Side-chain swaps in a minibinder against a bacterial glyoxalase

The binder covers a patch of a bacterial glyoxalase made mostly of loops, with a short stretch of helix and a few strand residues. Aromatic and other nonpolar side chains lie there among prolines and polar groups. The binder has 66 residues and meets this surface with three helices and the long loop between the first two. All structures here, and all verdicts on whether a swap helps, hurts or changes nothing, are computed rather than measured.

Target sequence: MAAILGLGGLFIKSEDPAAMGAWYKQVLGIDWGEYGAIFPHPDRGFTLISGFKHTSHYFDPSPLPVMLNLIVDDLDGMLDRVKAAGVEPLGRDDSDPNGRFGWLIDPWGLKIELWQPPAPAG

Starting binder: MTPEETFYEDAYNYLLALKRLARKNGLPDFDPMFISIKALAEMYDVSVEEAARLQEEARREVAKEN

Structure prediction before any mutation:
């Protein structure tokens, strides 16, 4: 039986894809090539697609029906990079049991959630 | 079911499925909750405090499964 094996890519419309790539490279340090950013799968990891009700406020102030969750190794360092690039984060949360989180919005209105997972137990 | 009961049941089943997937793929027990407790609490209409408690309870119960 045929099966879906995983997420292959996320494709985002932009009026200027080159400018989008430059922003993500400058602000988040993502190596963005001619066809976009290529991430190897995380070692021994999973990826989640999840639905939120359209009434959710979790994506606020973004008006878009999607939010991009990006795994980071060091939230403090990444937010320092974001600020050094002239972008003010929307906020952060270091107390959530599911990890450390930071938020920003890209110039096209997409909310980005930076997620530092908790260290593995034992 | 109450929102709390639904939250717990879904958290338990998610963590159990993740445990089984990790073992099927030769991975250590690794139970990431990609979604923050804040978001889950909103999703299920439960308090942040209850969501955290219920998730931890589900995690403990799943840890007992083989």
């Amino acid at each position: 039986m045929a099966a879906i094996l995983g997420l292959g890519g996320l494709f985002i419309k932009s009026e200027d894809p080159a400018a989008m790539g430059a922003w993500y490279k400058q602000v988040l340090g993502i190596d963005w090539g001619e066809y976009g950013a290529i991430f190897p799968h995380p070692d021994r990891g999973f990826t989640l697609i999840s639905g939120f009700k359209h009434t959710s406020h979790y994506f606020d102030p973004s008006p878009l029906p999607v939010m991009l969750n990006l795994i980071v190794d060091d939230l403090d360092g990444m937010l320092d990079r974001v600020k050094a690039a002239g972008v003010e984060p929307l906020g952060r949360d270091d107390s959530d049991p599911n990890g450390r989180f930071g938020w920003l919005i890209d110039p096209w209105g997409l909310k980005i959630e930076l997620w530092q997972p908790p260290a593995p137990a034992g | 079911m109450t929102p709390e009961e639904t939250f717990y049941e879904d958290a338990y089943n998610y963590l159990l499925a993740l445990k089984r997937l990790a073992r099927k793929n030769g991975l250590p027990d690794f139970d990431p909750m990609f979604i923050s407790i804040k978001a889950l609490a909103e999703m299920y209409d439960v308090s942040v405090e209850e969501a955290a408690r219920l998730q931890e309870e589900a995690r403990r119960e799943v840890a007992k499964e083989n």

The first mutant is L21Q+E42T. Binder Leu21, in helix 1, rests against target Phe46. Binder Glu42, in helix 2, hydrogen bonds to target Ser56 and to the backbone of His57 and Tyr58. L21Q+E42T yields a binder that, compared to the starting design, is predicted to grip the target less firmly. Gln21 still touches Phe46, reaches target Arg44 and bonds to the backbone of target Gly45, while Thr42 merely touches Ser56. Elsewhere, binder Ala22 and Leu27 leave Phe46, and binder Asp45 gains a salt bridge to target Lys53. Threonine is probably too short to make the glutamate's bonds, but either swap could be responsible. The starting design remains the running best.

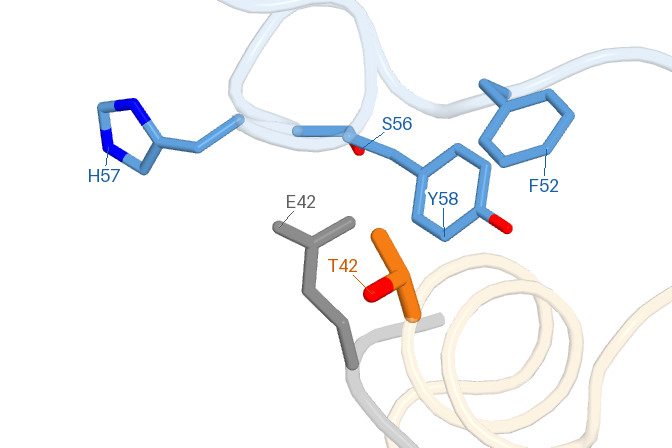
E42T beside target Phe52, Ser56, His57 and Tyr58, with the old side chain gray, the new one orange and the target's residues blue. Only one of the repeated predictions is pictured each time, with dashes for its possible hydrogen bonds; the text follows the consensus of the predictions, so the two can differ.

F34H changes a binder loop residue that lies against target Phe46, Leu48 and Trp115. Honestly, the F34H mutant looks like an improvement in the model. His34 keeps those neighbours and adds a hydrogen bond to the backbone of Phe46. The likely explanation is that histidine still offers a flat ring for packing, while a ring nitrogen pairs with a backbone group that phenylalanine cannot satisfy. F34H is carried forward.

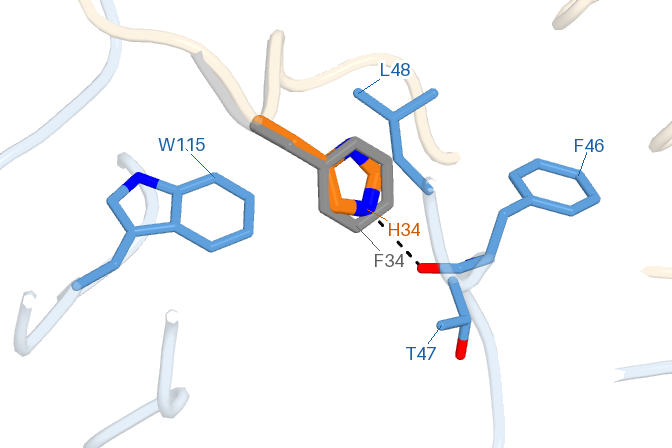
F34H with target Phe46, Thr47, Leu48 and Trp115.

Y14N replaces a tyrosine in binder helix 1 that only grazes target Leu48. Y14N — predicted call: no real difference. Asn14 has no lasting contact with the target. Nearby, binder Ala22 and Leu27 lose Phe46, while binder Asp31 picks it up and Leu27 meets target Arg44. The tyrosine seems to contribute little in this design, and the swap is not kept.

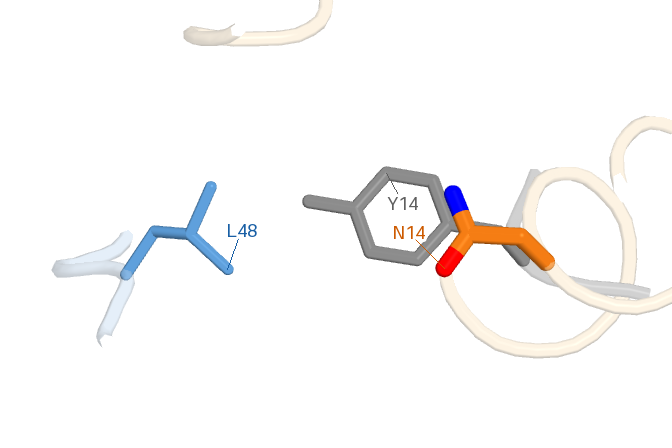
Y14N with target Leu48.

I35T alters the binder loop where Ile35 presses its side chain against target Leu48 and bonds through its backbone to target Asn98. From what the model says, I35T likely diminishes binding. Thr35 keeps the backbone bond but loses Leu48, and the contacts of binder Ala22 with target Phe46 and binder Pro32 with target Pro117 also go. A smaller, more polar side chain probably covers the leucine poorly. Ile35 stays.

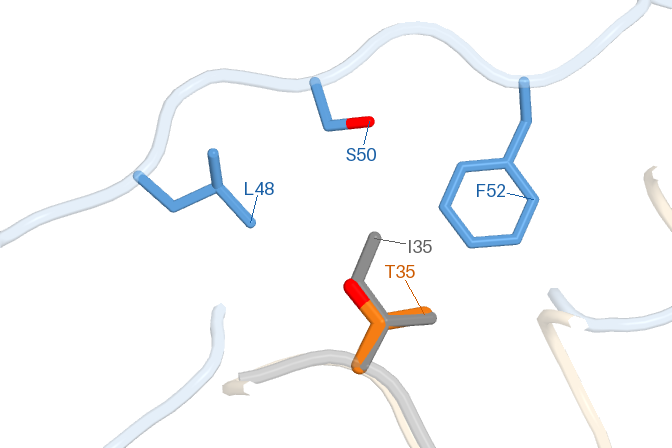
I35T with target Leu48, Ser50 and Phe52.

M33Y puts an aromatic ring in place of binder Met33, a loop residue that leans on target Asn98. Grafting M33Y onto the running best leaves its predicted grip on the target about the same. Tyr33 leans on Asn98 too, which suggests that either bulky side chain can serve. The Ala22 and Pro32 contacts lost with I35T disappear here as well, at no evident cost, so the loss of Leu48 looks like the better explanation for that earlier mutant. Met33 is retained.

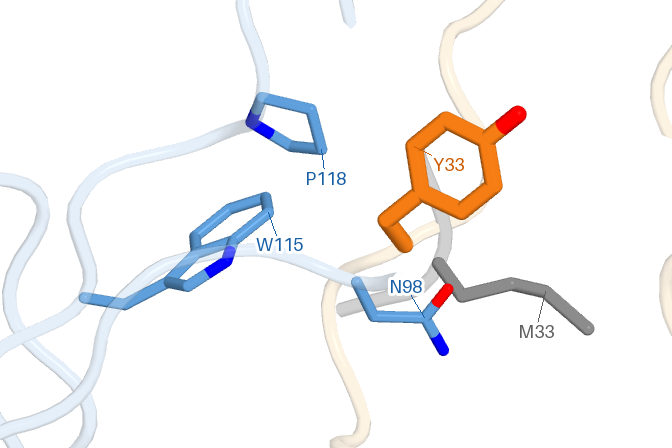
M33Y with target Asn98, Trp115 and Pro118.

S36Q lengthens binder Ser36, at the end of the loop, which hydrogen bonds to target Tyr58 and sits against target Phe101. S36Q yields a binder that, compared to the running best, is expected to hold the target less firmly. Yet Gln36 keeps both partners, adds bonds to target Asp93 and Asp96, and touches target Trp103. The contacts do not explain the result. Fitting a long polar side chain here may cost more in strain and lost hydration than the new bonds repay. Ser36 stays.

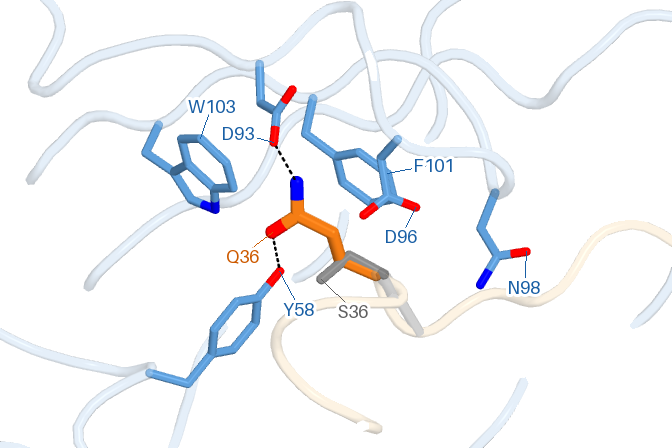
S36Q with target Tyr58, Asp93, Asp96, Asn98, Phe101 and Trp103.

Q55A trims binder Gln55, which reaches from helix 3 to hydrogen bond with target Asn98. Honestly, the Q55A mutant looks like a step backward in the prediction. Ala55 makes no stable contact, and binder Pro32 loses target Pro117, although binder Ile37 now touches Asn98. A methyl group cannot replace an amide's hydrogen bond, and that is the probable cost. Gln55 is kept.

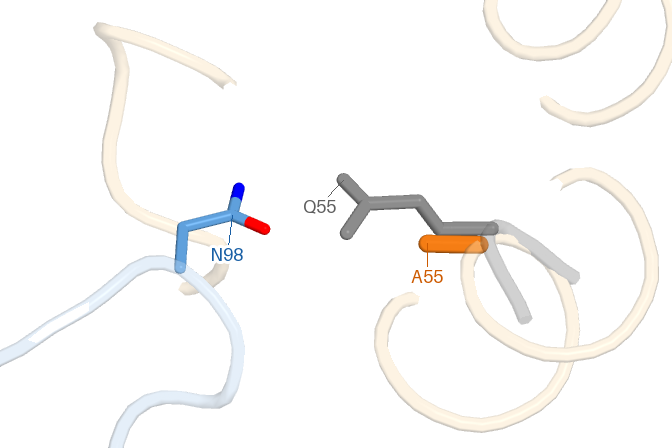
Q55A with target Asn98.

A52L enlarges binder Ala52, also in helix 3, which is just within reach of target Pro97. A52L — computed call: essentially no difference. Leu52 settles against the proline, but a little more nonpolar contact at this spot apparently buys nothing. The running best still carries only F34H.

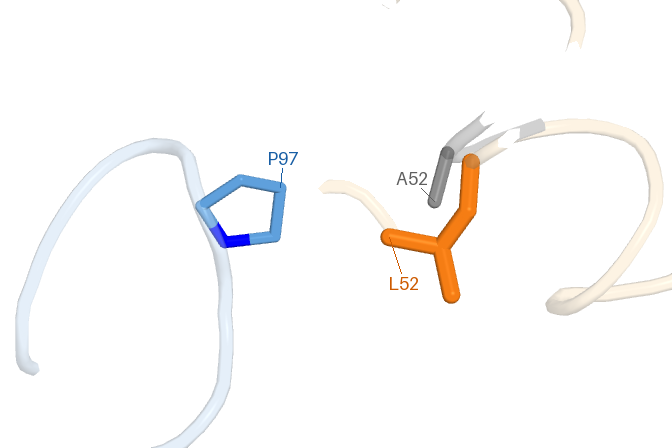
A52L with target Pro97.

F30Q replaces binder Phe30, a loop residue lying against target Gly45. From what the model says, F30Q likely enhances binding. Gln30 only brushes target Arg44, so new contacts do not account for the gain. Possibly the phenyl ring is poorly buried against a glycine, and a polar residue suits the position better. F30Q joins F34H in the running best.

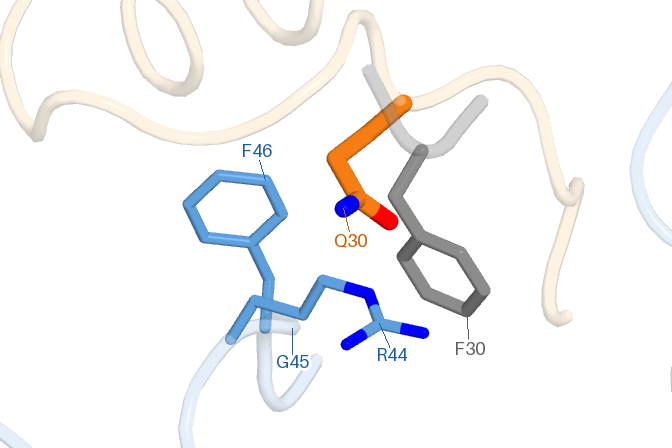
F30Q with target Arg44, Gly45 and Phe46.

L27Q+K38N changes two separate parts of the binder. Leu27, in the loop, touches target Phe46, and Lys38, in helix 2, bonds through its backbone to target Asp96. Grafting L27Q+K38N onto the running best improves its modelled grip on the target. Gln27 bonds to the backbone of target Asp43 and lies along Arg44. Asn38 keeps the backbone bond and adds a hydrogen bond to target Asp93, while binder Ile37 loses its packing against Asp96. Both new amides find polar partners, which may explain the gain, but neither is tested alone. Both swaps are carried forward.

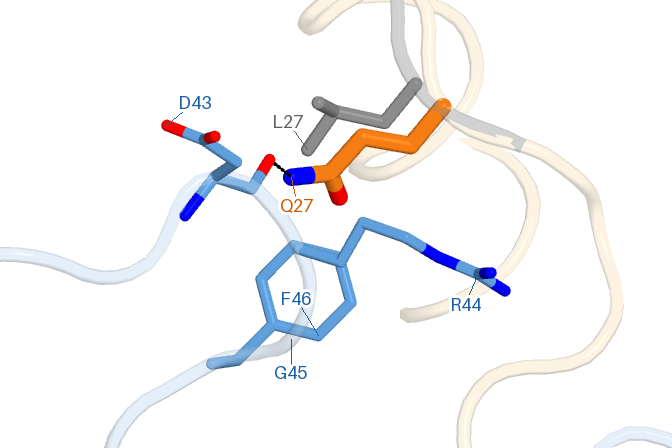
L27Q with target Asp43, Arg44, Gly45 and Phe46.

A39F puts a ring on binder Ala39, in helix 2, whose methyl group meets target Phe52 and Tyr58. A39F yields a binder that, compared to the running best, is predicted to grip the target far less firmly. Phe39 touches Tyr58 but not Phe52, and the binder loop's contacts shift. Its Ile35 now meets both of those rings, His34 stops packing against target Phe46, and Ser36 bonds to Tyr58 through its backbone instead of its side chain. There seems to be room for a methyl here, while a ring displaces its neighbours. Ala39 stays.

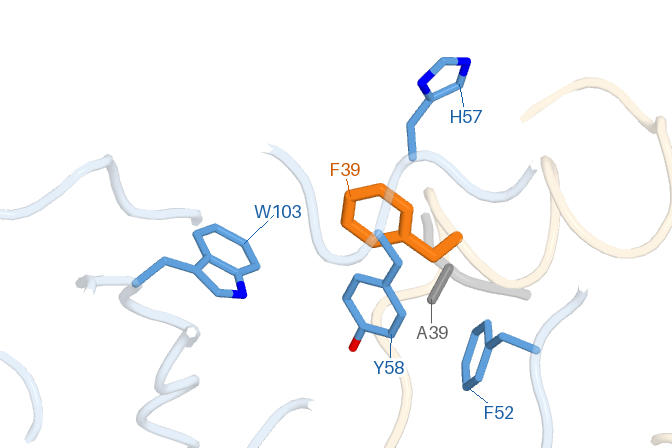
A39F with target Phe52, His57, Tyr58 and Trp103.

I35T+Q55L revisits binder Ile35, which covers target Leu48, and binder Gln55, which bonds to target Asn98. Honestly, the I35T+Q55L mutant looks like a large step backward in the model. Thr35 again loses Leu48 while keeping its backbone bond, and Leu55 hardly reaches Asn98. Binder Arg59 takes up a bond to Asn98, but binder Asn38 loses its backbone bond to target Asp96. Each position has already proved sensitive alone, so the losses plausibly add up, though the share due to Leu55 is unknown. Neither swap is kept.

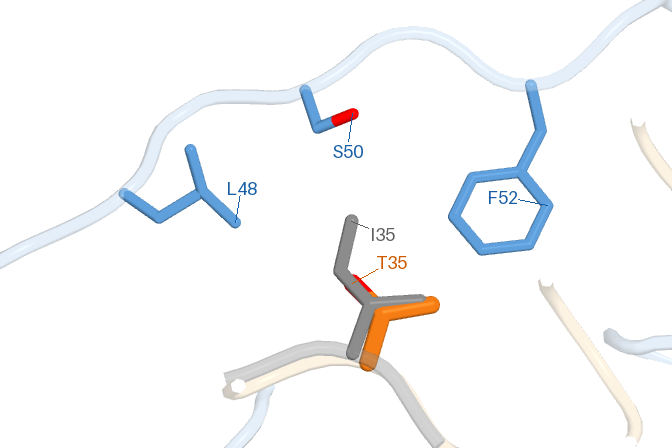
I35T, from the double mutant, with target Leu48, Ser50 and Phe52.

Q55N keeps the amide with which binder Gln55 bonds to target Asn98, on a side chain one carbon shorter. Q55N — predicted call: worse. Asn55 only skims Asn98 and makes no hydrogen bond. New packing by binder Pro32 on target Pro118, and by binder Ile37 on target Asp96 and Asn98, does not make up for it. Together with the alanine and leucine mutants, this suggests that the position needs both a polar tip and enough reach. Gln55 stays.

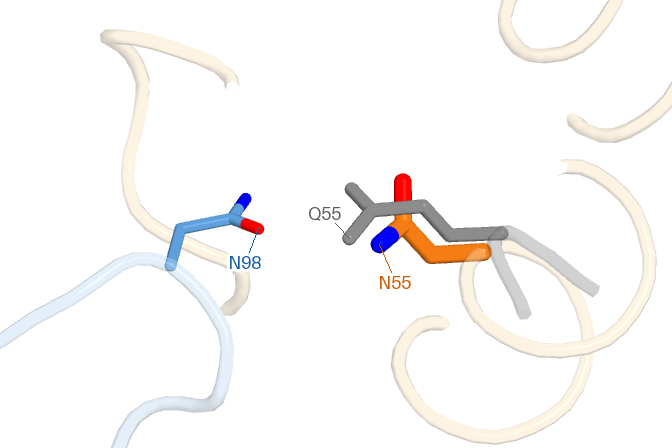
Q55N with target Asn98.

S36W puts tryptophan where binder Ser36 bonds to target Tyr58 and touches target Phe101. From what the model says, S36W likely diminishes binding severely. The mutant cannot be placed reliably on the target, so its contacts are unknown. An indole is probably much too large for the serine's space, in keeping with the milder loss for glutamine. The swap is dropped.

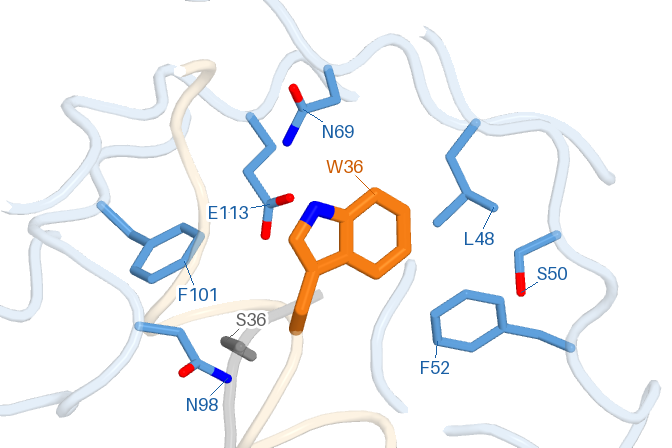
S36W, laid onto the earlier design's pose, with target Leu48, Ser50, Phe52, Asn69, Asn98, Phe101 and Glu113.

L21K+S36V puts a charge at binder Leu21, which rests on target Phe46, and a branched nonpolar group at binder Ser36, the partner of target Tyr58 and Phe101. Grafting L21K+S36V onto the running best greatly loosens its predicted grip on the target. Again, no trustworthy bound arrangement emerges. Valine is bulkier than serine and lacks its hydroxyl, and lysine may cover Phe46 less well than leucine, but the two effects cannot be separated. The running best is unchanged.

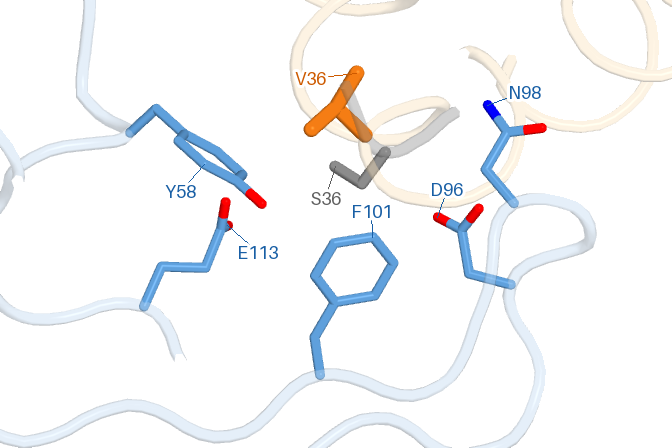
S36V, laid onto the earlier design's pose, with target Tyr58, Asp96, Asn98, Phe101 and Glu113.

D31S removes the charge from binder Asp31, a loop residue lying against target Phe46. D31S yields a binder that, compared to the running best, is computed to grip the target more firmly. Ser31 still touches Phe46. Binder Gln30 gains a bond from its backbone to target Arg44, binder Pro32 meets that arginine, and binder Tyr14 settles on target Leu48. Meanwhile, binder Gln27 loses its bond to target Asp43, and binder Pro28 leaves Arg44. A small neutral residue is probably easier to place against an aromatic ring than a carboxylate, and it may let the loop sit better. D31S is kept.

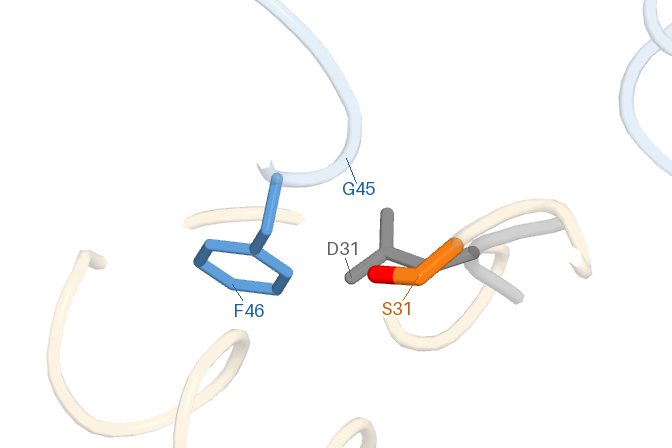
D31S with target Gly45 and Phe46.

The best design overall is L27Q+F30Q+D31S+F34H+K38N. It is predicted to bind far better than the starting design, and its interface is modelled with confidence.

Final binder: MTPEETFYEDAYNYLLALKRLARKNGQPDQSPMHISINALAEMYDVSVEEAARLQEEARREVAKEN

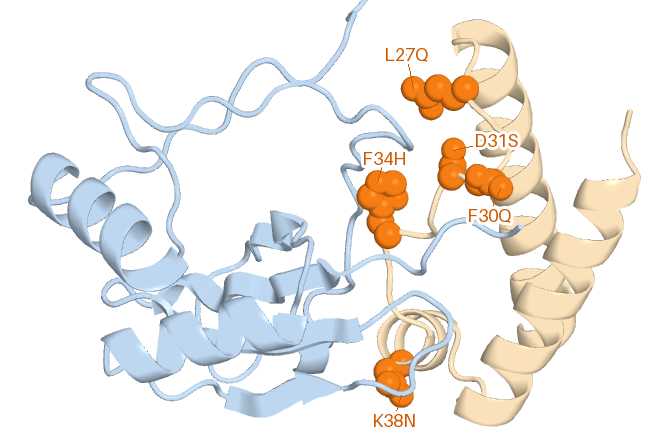
The whole final complex, with the target pale blue, the binder pale orange and the side chains that differ from the start as orange spheres.

The predictions favor a binder whose loop and second helix carry the interface, supported by Leu18, Leu21 and Ala22 of helix 1 on target Phe46. In the binder loop, they favor histidine at 34, which both packs and bonds to the target backbone, nonpolar isoleucine at 35 over target Leu48, and small serine at 36 bonded to target Tyr58. Binder position 39 does best with alanine against target Phe52 and Tyr58, and position 55 with glutamine, long enough to bond to target Asn98. Neutral polar residues are preferred at binder positions 30 and 31. The support for binder Leu21, Gln27, Asn38 and Glu42 is less direct, since it comes from paired swaps, and the swaps tried at 14, 33 and 52 make little difference.

The predictions argue against added bulk at binder positions 36 and 39, a smaller polar residue at 35, and a short or nonpolar one at 55. Extra contacts alone are a poor guide on this surface, where the modelled gains come from uncharged polar swaps that leave those sensitive positions intact.